# Exploring a minibinder interface with a bacterial NTF2 family protein

The target was a bacterial protein of the nuclear transport factor 2 (NTF2) family, or possibly one domain of it.

Target sequence: MLSHEDALALFERRRRAWLAEDLDAYLALWTEDMTFQSPMHAEPLRGRSAFAELVGRSLATTRPVRFDLEHLAVRDDAVLAEWCIAVERRGSGGRIEWRGMSVAEMHEGRIAVWREYWNPAALTGGVG

Starting minibinder, 75 residues: SDALDALIEKVTAAYKELMAKLKAKLQELIEEGADEEDIEEQRQIIRKVRQAYERFIYMAFFGELDEEFIEAANQ

Folding the sequences together gives this model.
Amino acid sequence: MLSHEDALALFERRRRAWLAEDLDAYLALWTEDMTFQSPMHAEPLRGRSAFAELVGRSLATTRPVRFDLEHLAVRDDAVLAEWCIAVERRGSGGRIEWRGMSVAEMHEGRIAVWREYWNPAALTGGVG
Amino acid sequence: SDALDALIEKVTAAYKELMAKLKAKLQELIEEGADEEDIEEQRQIIRKVRQAYERFIYMAFFGELDEEFIEAANQ
């Protein structure tokens, strides 16, 4: 049974790894057959290998600057989280920041499913 | 990369110009008392253009754009 304390510790490990750009530590938090879904992905991305490629491409062009947990709740092996994320372009200094909610389904202490829910309009900050 | 930053700037400028024209057209339709169907069609165009731009920003920031595409788009 996943405890609230264990879920907070997992989220903190994920936050630290991402902000440190430590891809190996970040990927170790996920199961091999994981899925990742967001409003920008019509179908879930499947598998840690494909996810590693996505995160690697992101880190090559953009620097993570914020990954804050706002609220967290646990039910059975699921984590419900509200967060705020910000990233900056390397070189240019352009920045996007937005809030969202996620469901994380856990398996043996690692993330097996991650679904994100947020409004894409937040990415552009009202540009038009 | 410089190419990606240039593309972001170029696409953003084009988006702002296009959206200003589309919103002006919408306002014109409303003021002229156009059919509700025509007004909704214009709102739909605006929504789709905005959604495409939002997707572009996400893909640019999260490295989902192909570098060959970026270079070609900047030619």

The target's site included hydrophobic Met40, Ile96, Trp98, Trp118 and Leu123, a charged position at Arg89, and the segments from Leu54 to Thr62 and Pro120 to Gly128. The binder met it mainly with its second helix, supported by its first helix and a loop. All structures and binding effects described here were computed, and none was measured. Mutations always refer to the binder.

## 1. Y15K and E54M

Relative to the starting design, Y15K and E54M made the predicted interaction much weaker. Binder Tyr15 had rested on target Val127 and Gly128, and binder Glu54 on target Pro120 and Ala121, each also hydrogen-bonding to the backbone. The variant could not be placed reliably, leaving its contacts unknown.

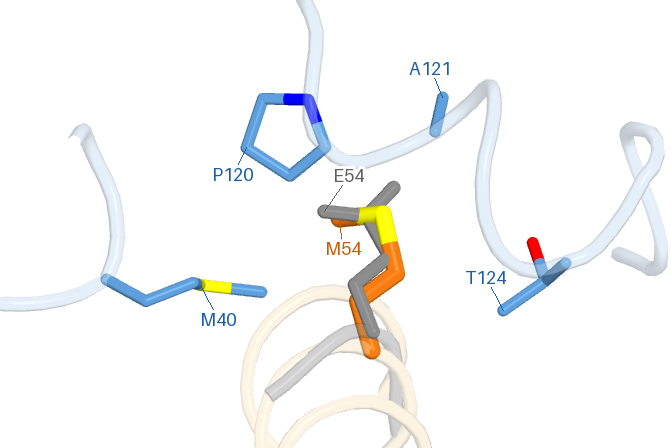
E54M near target Met40, Pro120 and Ala121, with the old side chain gray, the new one orange and target residues blue. Dashes in these pictures mark polar contacts in a single prediction; some don't hold up in repeat predictions, and the text doesn't count them.

## 2. E54I, A60Q and E64W

Applied to the working design, still the original, E54I, A60Q and E64W disfavored predicted binding. No dependable arrangement emerged. Binder Glu64, in the loop, had hydrogen-bonded to target His41, a role bulky tryptophan may have filled poorly.

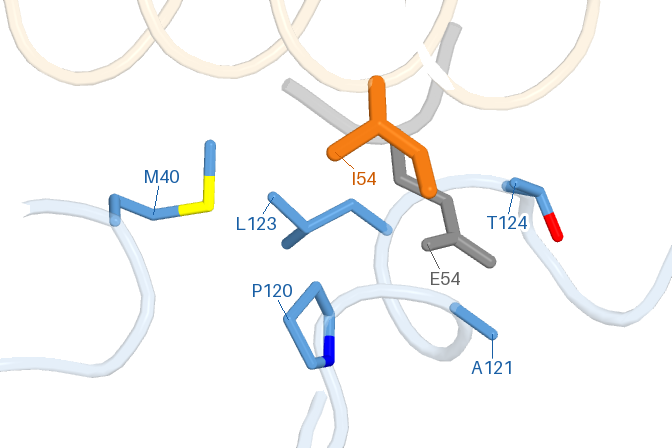
E54I near target Pro120, Ala121 and Thr124.

## 3. L4A, E54V and E64L

With L4A, E54V and E64L introduced, binding was expected to stay about the same. Binder Val54 lay against target Met40, Pro120 and Leu123, while binder Ala4 and Leu64 only grazed the surface. New hydrophobic packing perhaps offset lost contacts. The mutations were not kept.

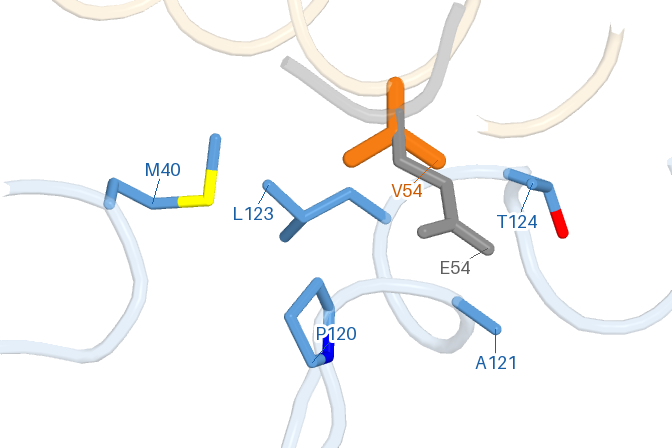
E54V near target Met40, Pro120 and Leu123.

## 4. Y15L and Y53S

Compared with the working design, Y15L and Y53S weakened the modelled interaction. Both binder tyrosines, on separate helices, had covered target Val127. Smaller side chains may have exposed it, though the variant's placement was uncertain.

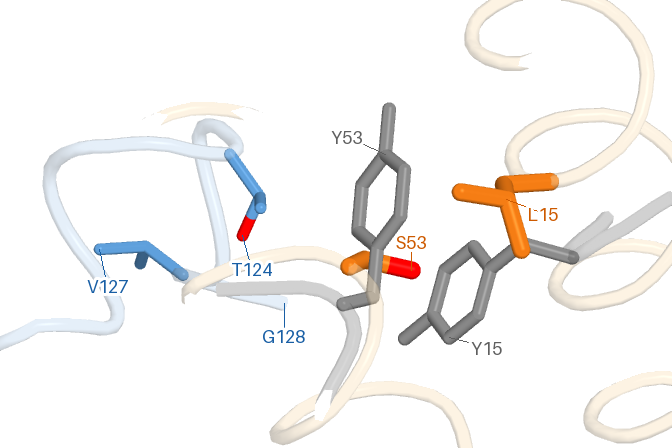
Y53S and Y15L near target Thr124, Val127 and Gly128.

## 5. R50Y, Y53V and R55I

In the second helix, R50Y, Y53V and R55I strongly disfavored predicted binding, yielding no convincing complex. The binder lost the Tyr53 ring that had met target Thr124 and Val127. It also lost Arg55, which had hydrogen-bonded to the target's Met40 backbone as an isoleucine side chain cannot.

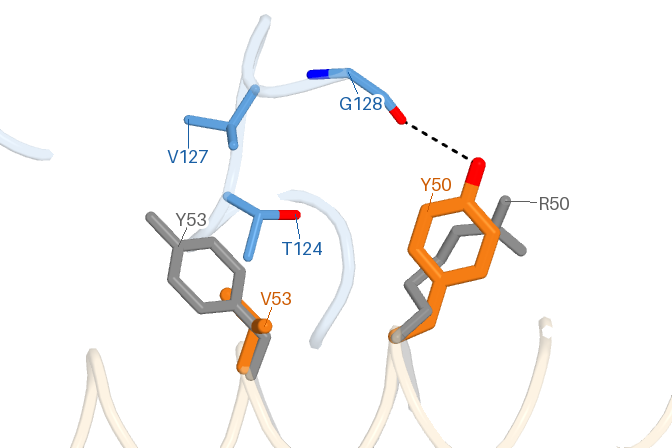
Y53V and R50Y near target Thr124, Val127 and Gly128.

## 6. S1Y, I57T and A60W

Introducing S1Y, I57T and A60W was expected to weaken binding. Binder Ile57 had leaned on target Thr124, while binder Ser1 and Ala60 had brushed target Arg89. Lost hydrophobic surface or added bulk could have mattered, but the new geometry was unresolved.

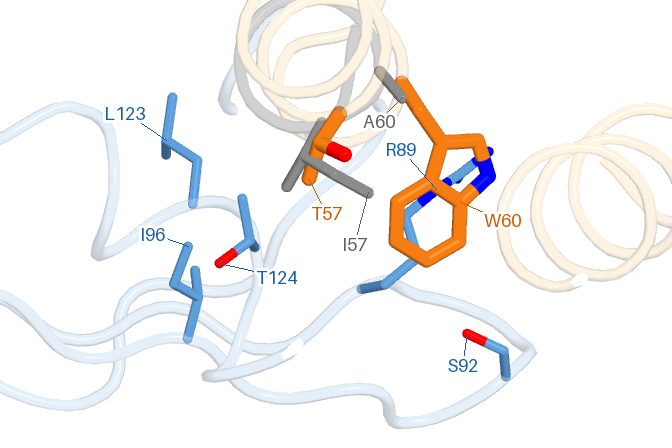
A60W and I57T near target Arg89, Ile96 and Thr124.

## 7. K23T, Y58R and F61E

Relative to the working design, K23T, Y58R and F61E made the computed interaction far weaker, with no reliable placement. Binder Tyr58 had contacted target Met40, Trp118 and Leu123, and binder Phe61 had reached target Ile96. Charges probably suited these nonpolar neighbors poorly.

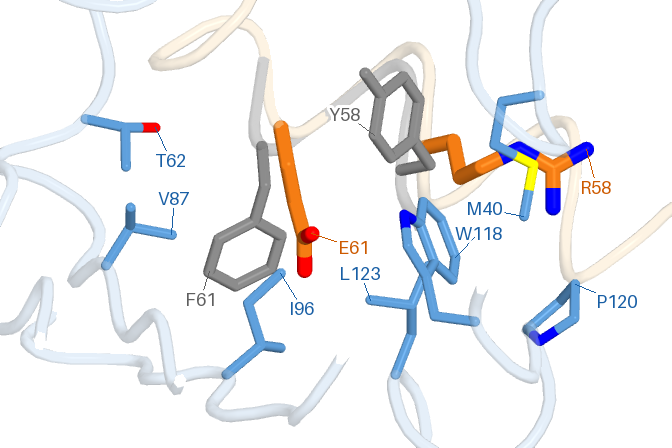
F61E and Y58R overlaid on the earlier pose, near target Met40, Ile96 and Trp118.

## 8. E9D, Y58A and F62M

Applied together, E9D, Y58A and F62M favored predicted binding. Binder Asp9 formed a salt bridge with target Arg89, where glutamate had made no lasting contact. Binder Ala58 still touched target Met40 and Trp118, and binder Met62 met target Trp98 and now Trp118. Removing the tyrosine ring may have made room for flexible methionine. All three mutations entered the working design.

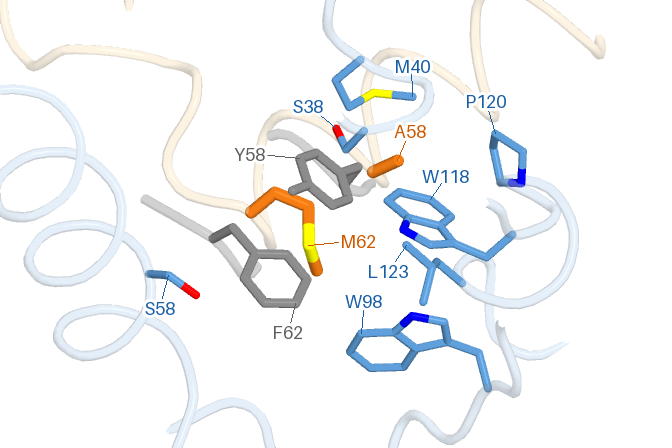
F62M and Y58A near target Met40, Trp98 and Trp118.

## 9. D5L and R55K

With D5L and R55K introduced, binding was expected to fall sharply, and the binder's position became uncertain. Leucine could not reproduce the salt bridge from binder Asp5 to target Arg89. Lysine may also have missed binder Arg55's hydrogen bond to the target's Met40 backbone.

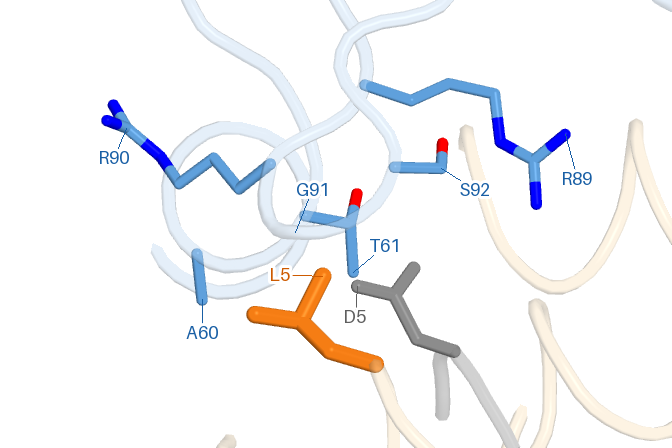
D5L near target Arg89, Gly91 and Ser92.

## 10. F61Y and M62F

Against the working design, F61Y and M62F made the predicted interaction weaker. Binder residue 61 lost its backbone hydrogen bond to target Ser58. Binder Phe62 still met both target tryptophans, but binder Ala58 lost target Trp118, suggesting that the rigid ring disturbed nearby packing.

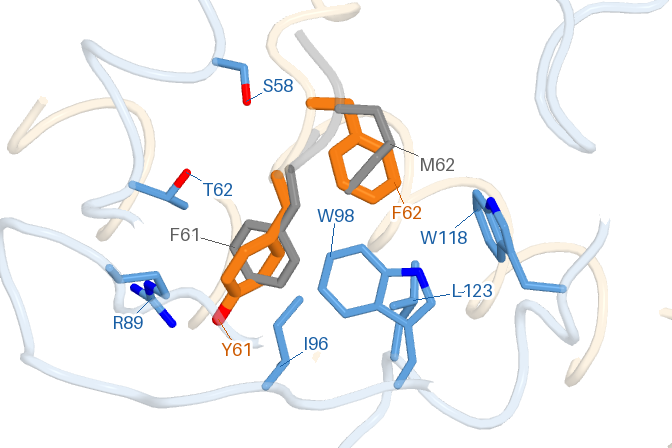
F61Y and M62F near target Ser58, Trp98 and Trp118.

## 11. S1A, I8L and E54D

Applied to the working design, S1A, I8L and E54D disfavored modelled binding. Binder Asp54 gained a hydrogen bond to target Thr124. However, binder residue 1 released target Ala60, and binder Leu8 and Asp9 loosened from target Arg89, perhaps outweighing that gain.

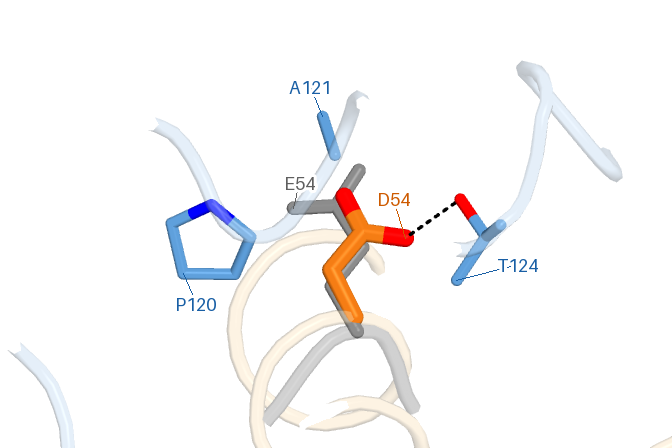
E54D near target Pro120, Ala121 and Thr124.

## 12. R50T, A58K and F61L

Introducing R50T, A58K and F61L was predicted to weaken binding greatly, and gave no trustworthy complex. Lysine put a long, charged side chain where binder Ala58 had faced target Met40 and Trp118. Leucine probably covered less of target Arg89 and Ile96 than binder Phe61 had.

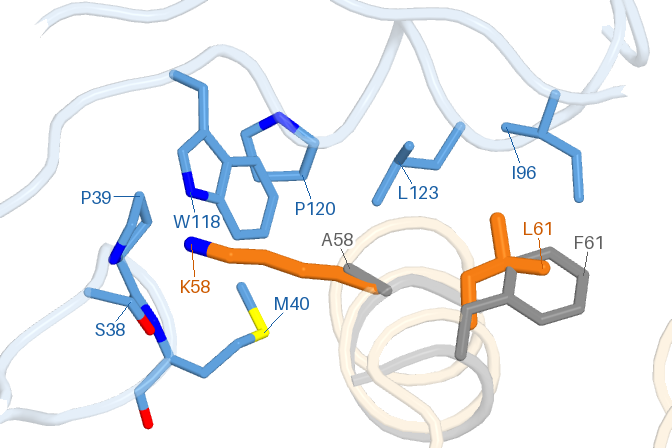
F61L and A58K overlaid on the earlier pose, near target Met40, Ile96 and Trp118.

## 13. S1Q and K16M

Relative to the working design, S1Q and K16M made the computed interaction much weaker. Binder Gln1 lacked serine's backbone hydrogen bond to target Ala60, and binder Met16 only skimmed target Val127, where lysine had packed. These modest changes did not fully explain so large a drop.

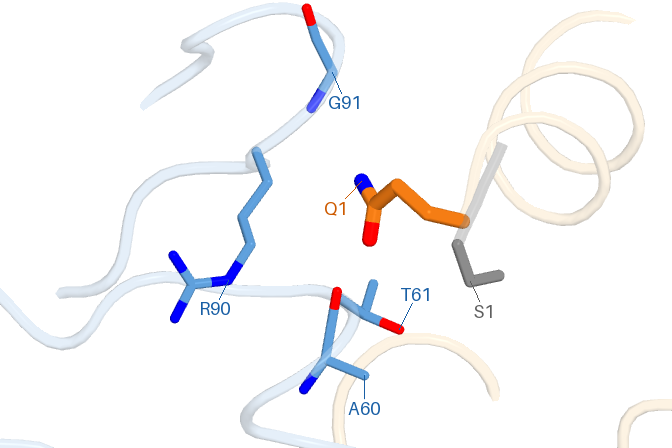
S1Q near target Ala60 and Thr61.

## 14. Y15H and E54I

Together, Y15H and E54I favored predicted binding and were carried forward. Binder His15 gave up tyrosine's packing but kept the hydrogen bond to the target's Gly128 backbone. Binder Ile54 retained target Pro120, Ala121 and Thr124, a largely nonpolar patch that plausibly suited it better than glutamate. Binder Thr12 and Arg50 also engaged target Val127.

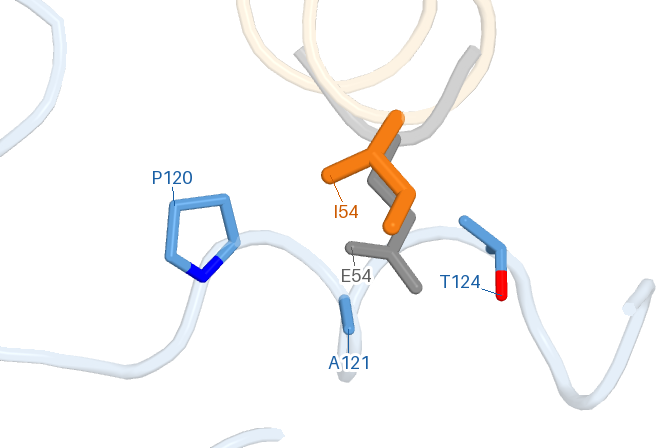
E54I near target Pro120, Ala121 and Thr124.

## 15. K16N, I57V and G63Y

With K16N, I57V and G63Y introduced, expected binding dropped steeply, without a clear docking arrangement. Shortening binder Lys16 and Ile57 may have reduced packing against target Val127 and Leu123. Binder Gly63 had hydrogen-bonded to target Arg57, possibly using a backbone shape unfavorable for tyrosine.

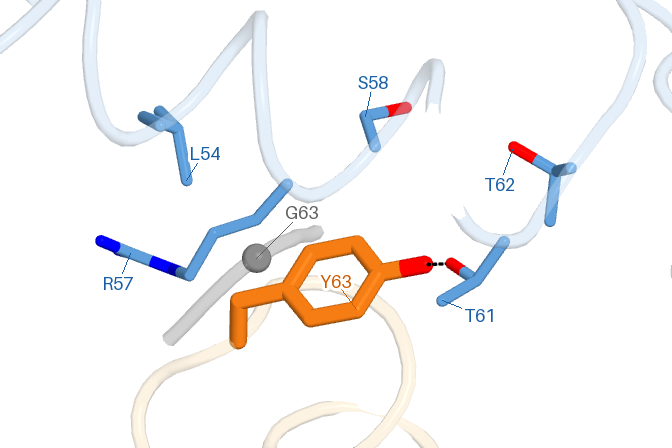
G63Y near target Leu54, Arg57 and Ser58.

## 16. T12I, I57L and A58V

Compared with the working design, T12I, I57L and A58V greatly weakened the predicted interaction. The original binder residues had touched target Val127, Leu123, and Met40 with Trp118, respectively. The variant's contacts were uncertain, but since every replacement was hydrophobic, shape was a likely problem.

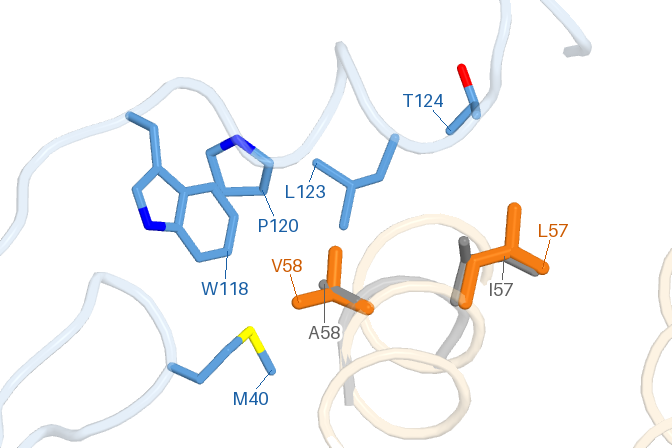
A58V and I57L near target Met40, Trp118 and Leu123.

## 17. F61Y, L65Y and D66T

Applied to the working design, F61Y, L65Y and D66T favored computed binding and were retained. Binder Tyr61 kept most of phenylalanine's contacts, trading target Thr61 for Leu123, and binder Met59 reached target Met40. Binder Tyr65 and Thr66 merely brushed target Arg57. F61Y had fared worse alongside M62F, hinting that its companions mattered.

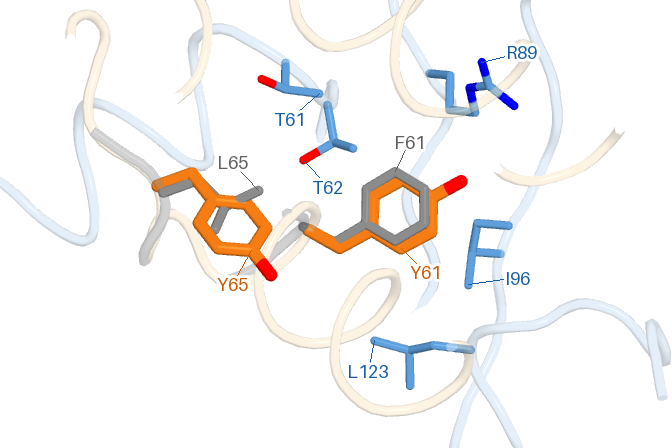
F61Y and L65Y, with target Arg89, Ile96 and Leu123.

## 18. M62F and Y65L

Introducing M62F and Y65L was expected to weaken binding substantially. Binder Phe62 kept target Trp98 but exchanged Trp118 for Leu123, and binder Leu65 lost a marginal contact. Binder Ser1 and Leu4 also released target Thr61, so the ring may have shifted the binder.

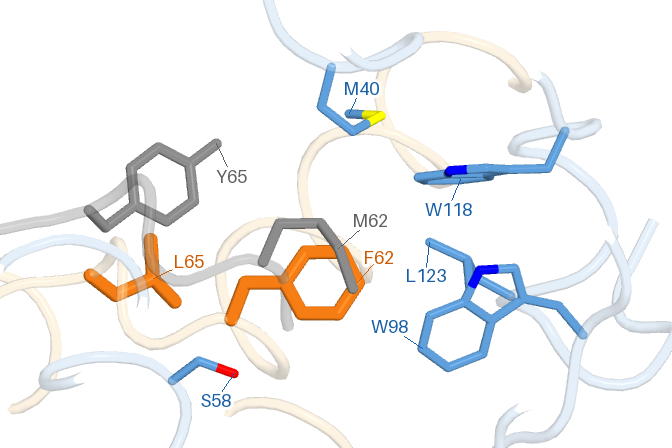
M62F and Y65L, with target Trp98, Trp118 and Leu123.

## 19. S1M, L4T and R50Y

Relative to the working design, S1M, L4T and R50Y made the modelled interaction far weaker. Binder Tyr50 settled against target Gly128, and binder Thr4 still met target Thr61. However, binder Met1 lost serine's backbone hydrogen bonds to target Ala60 and Thr61, possibly freeing the binder's N-terminus.

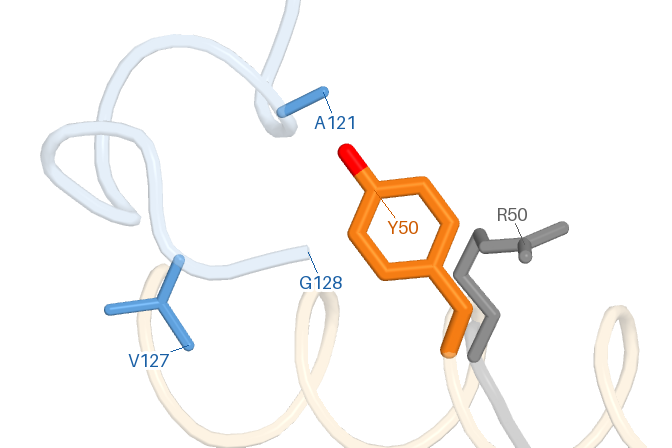
R50Y near target Val127 and Gly128.

## What the predictions favored

Variant 17 was best overall, with far better predicted binding than the start. It carried E9D, Y15H, E54I, Y58A, F61Y, F62M, L65Y and D66T.

Final sequence: SDALDALIDKVTAAHKELMAKLKAKLQELIEEGADEEDIEEQRQIIRKVRQAYIRFIAMAYMGEYTEEFIEAANQ

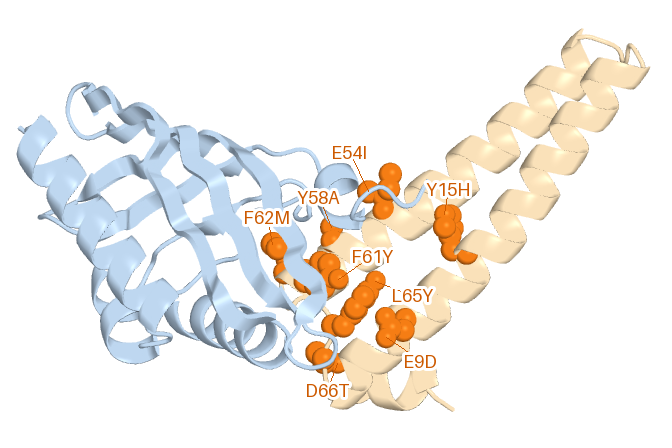
The final complex, with the target pale blue, the binder pale orange and changed side chains as orange spheres.

No mutation was tested alone, so individual preferences remained inferences. Along the binder's second helix, the predictions favored aromatic Tyr53 and hydrophobic Ile54 and Ile57 against the target's Pro120 to Val127 stretch. They also favored small binder Ala58 beside target Met40, an aromatic ring at binder position 61 against target Ile96, and flexible binder Met62 against target Trp98 and Trp118.

Around this core, they favored acidic binder Asp5 and Asp9 facing target Arg89, plus hydrogen bonds from binder Ser1, His15, Gly63 and Glu64. On the binder, they argued against charges at positions 58 and 61, phenylalanine at 62 alongside Ala58, and replacing Ser1, Tyr53, Arg55 or Ile57.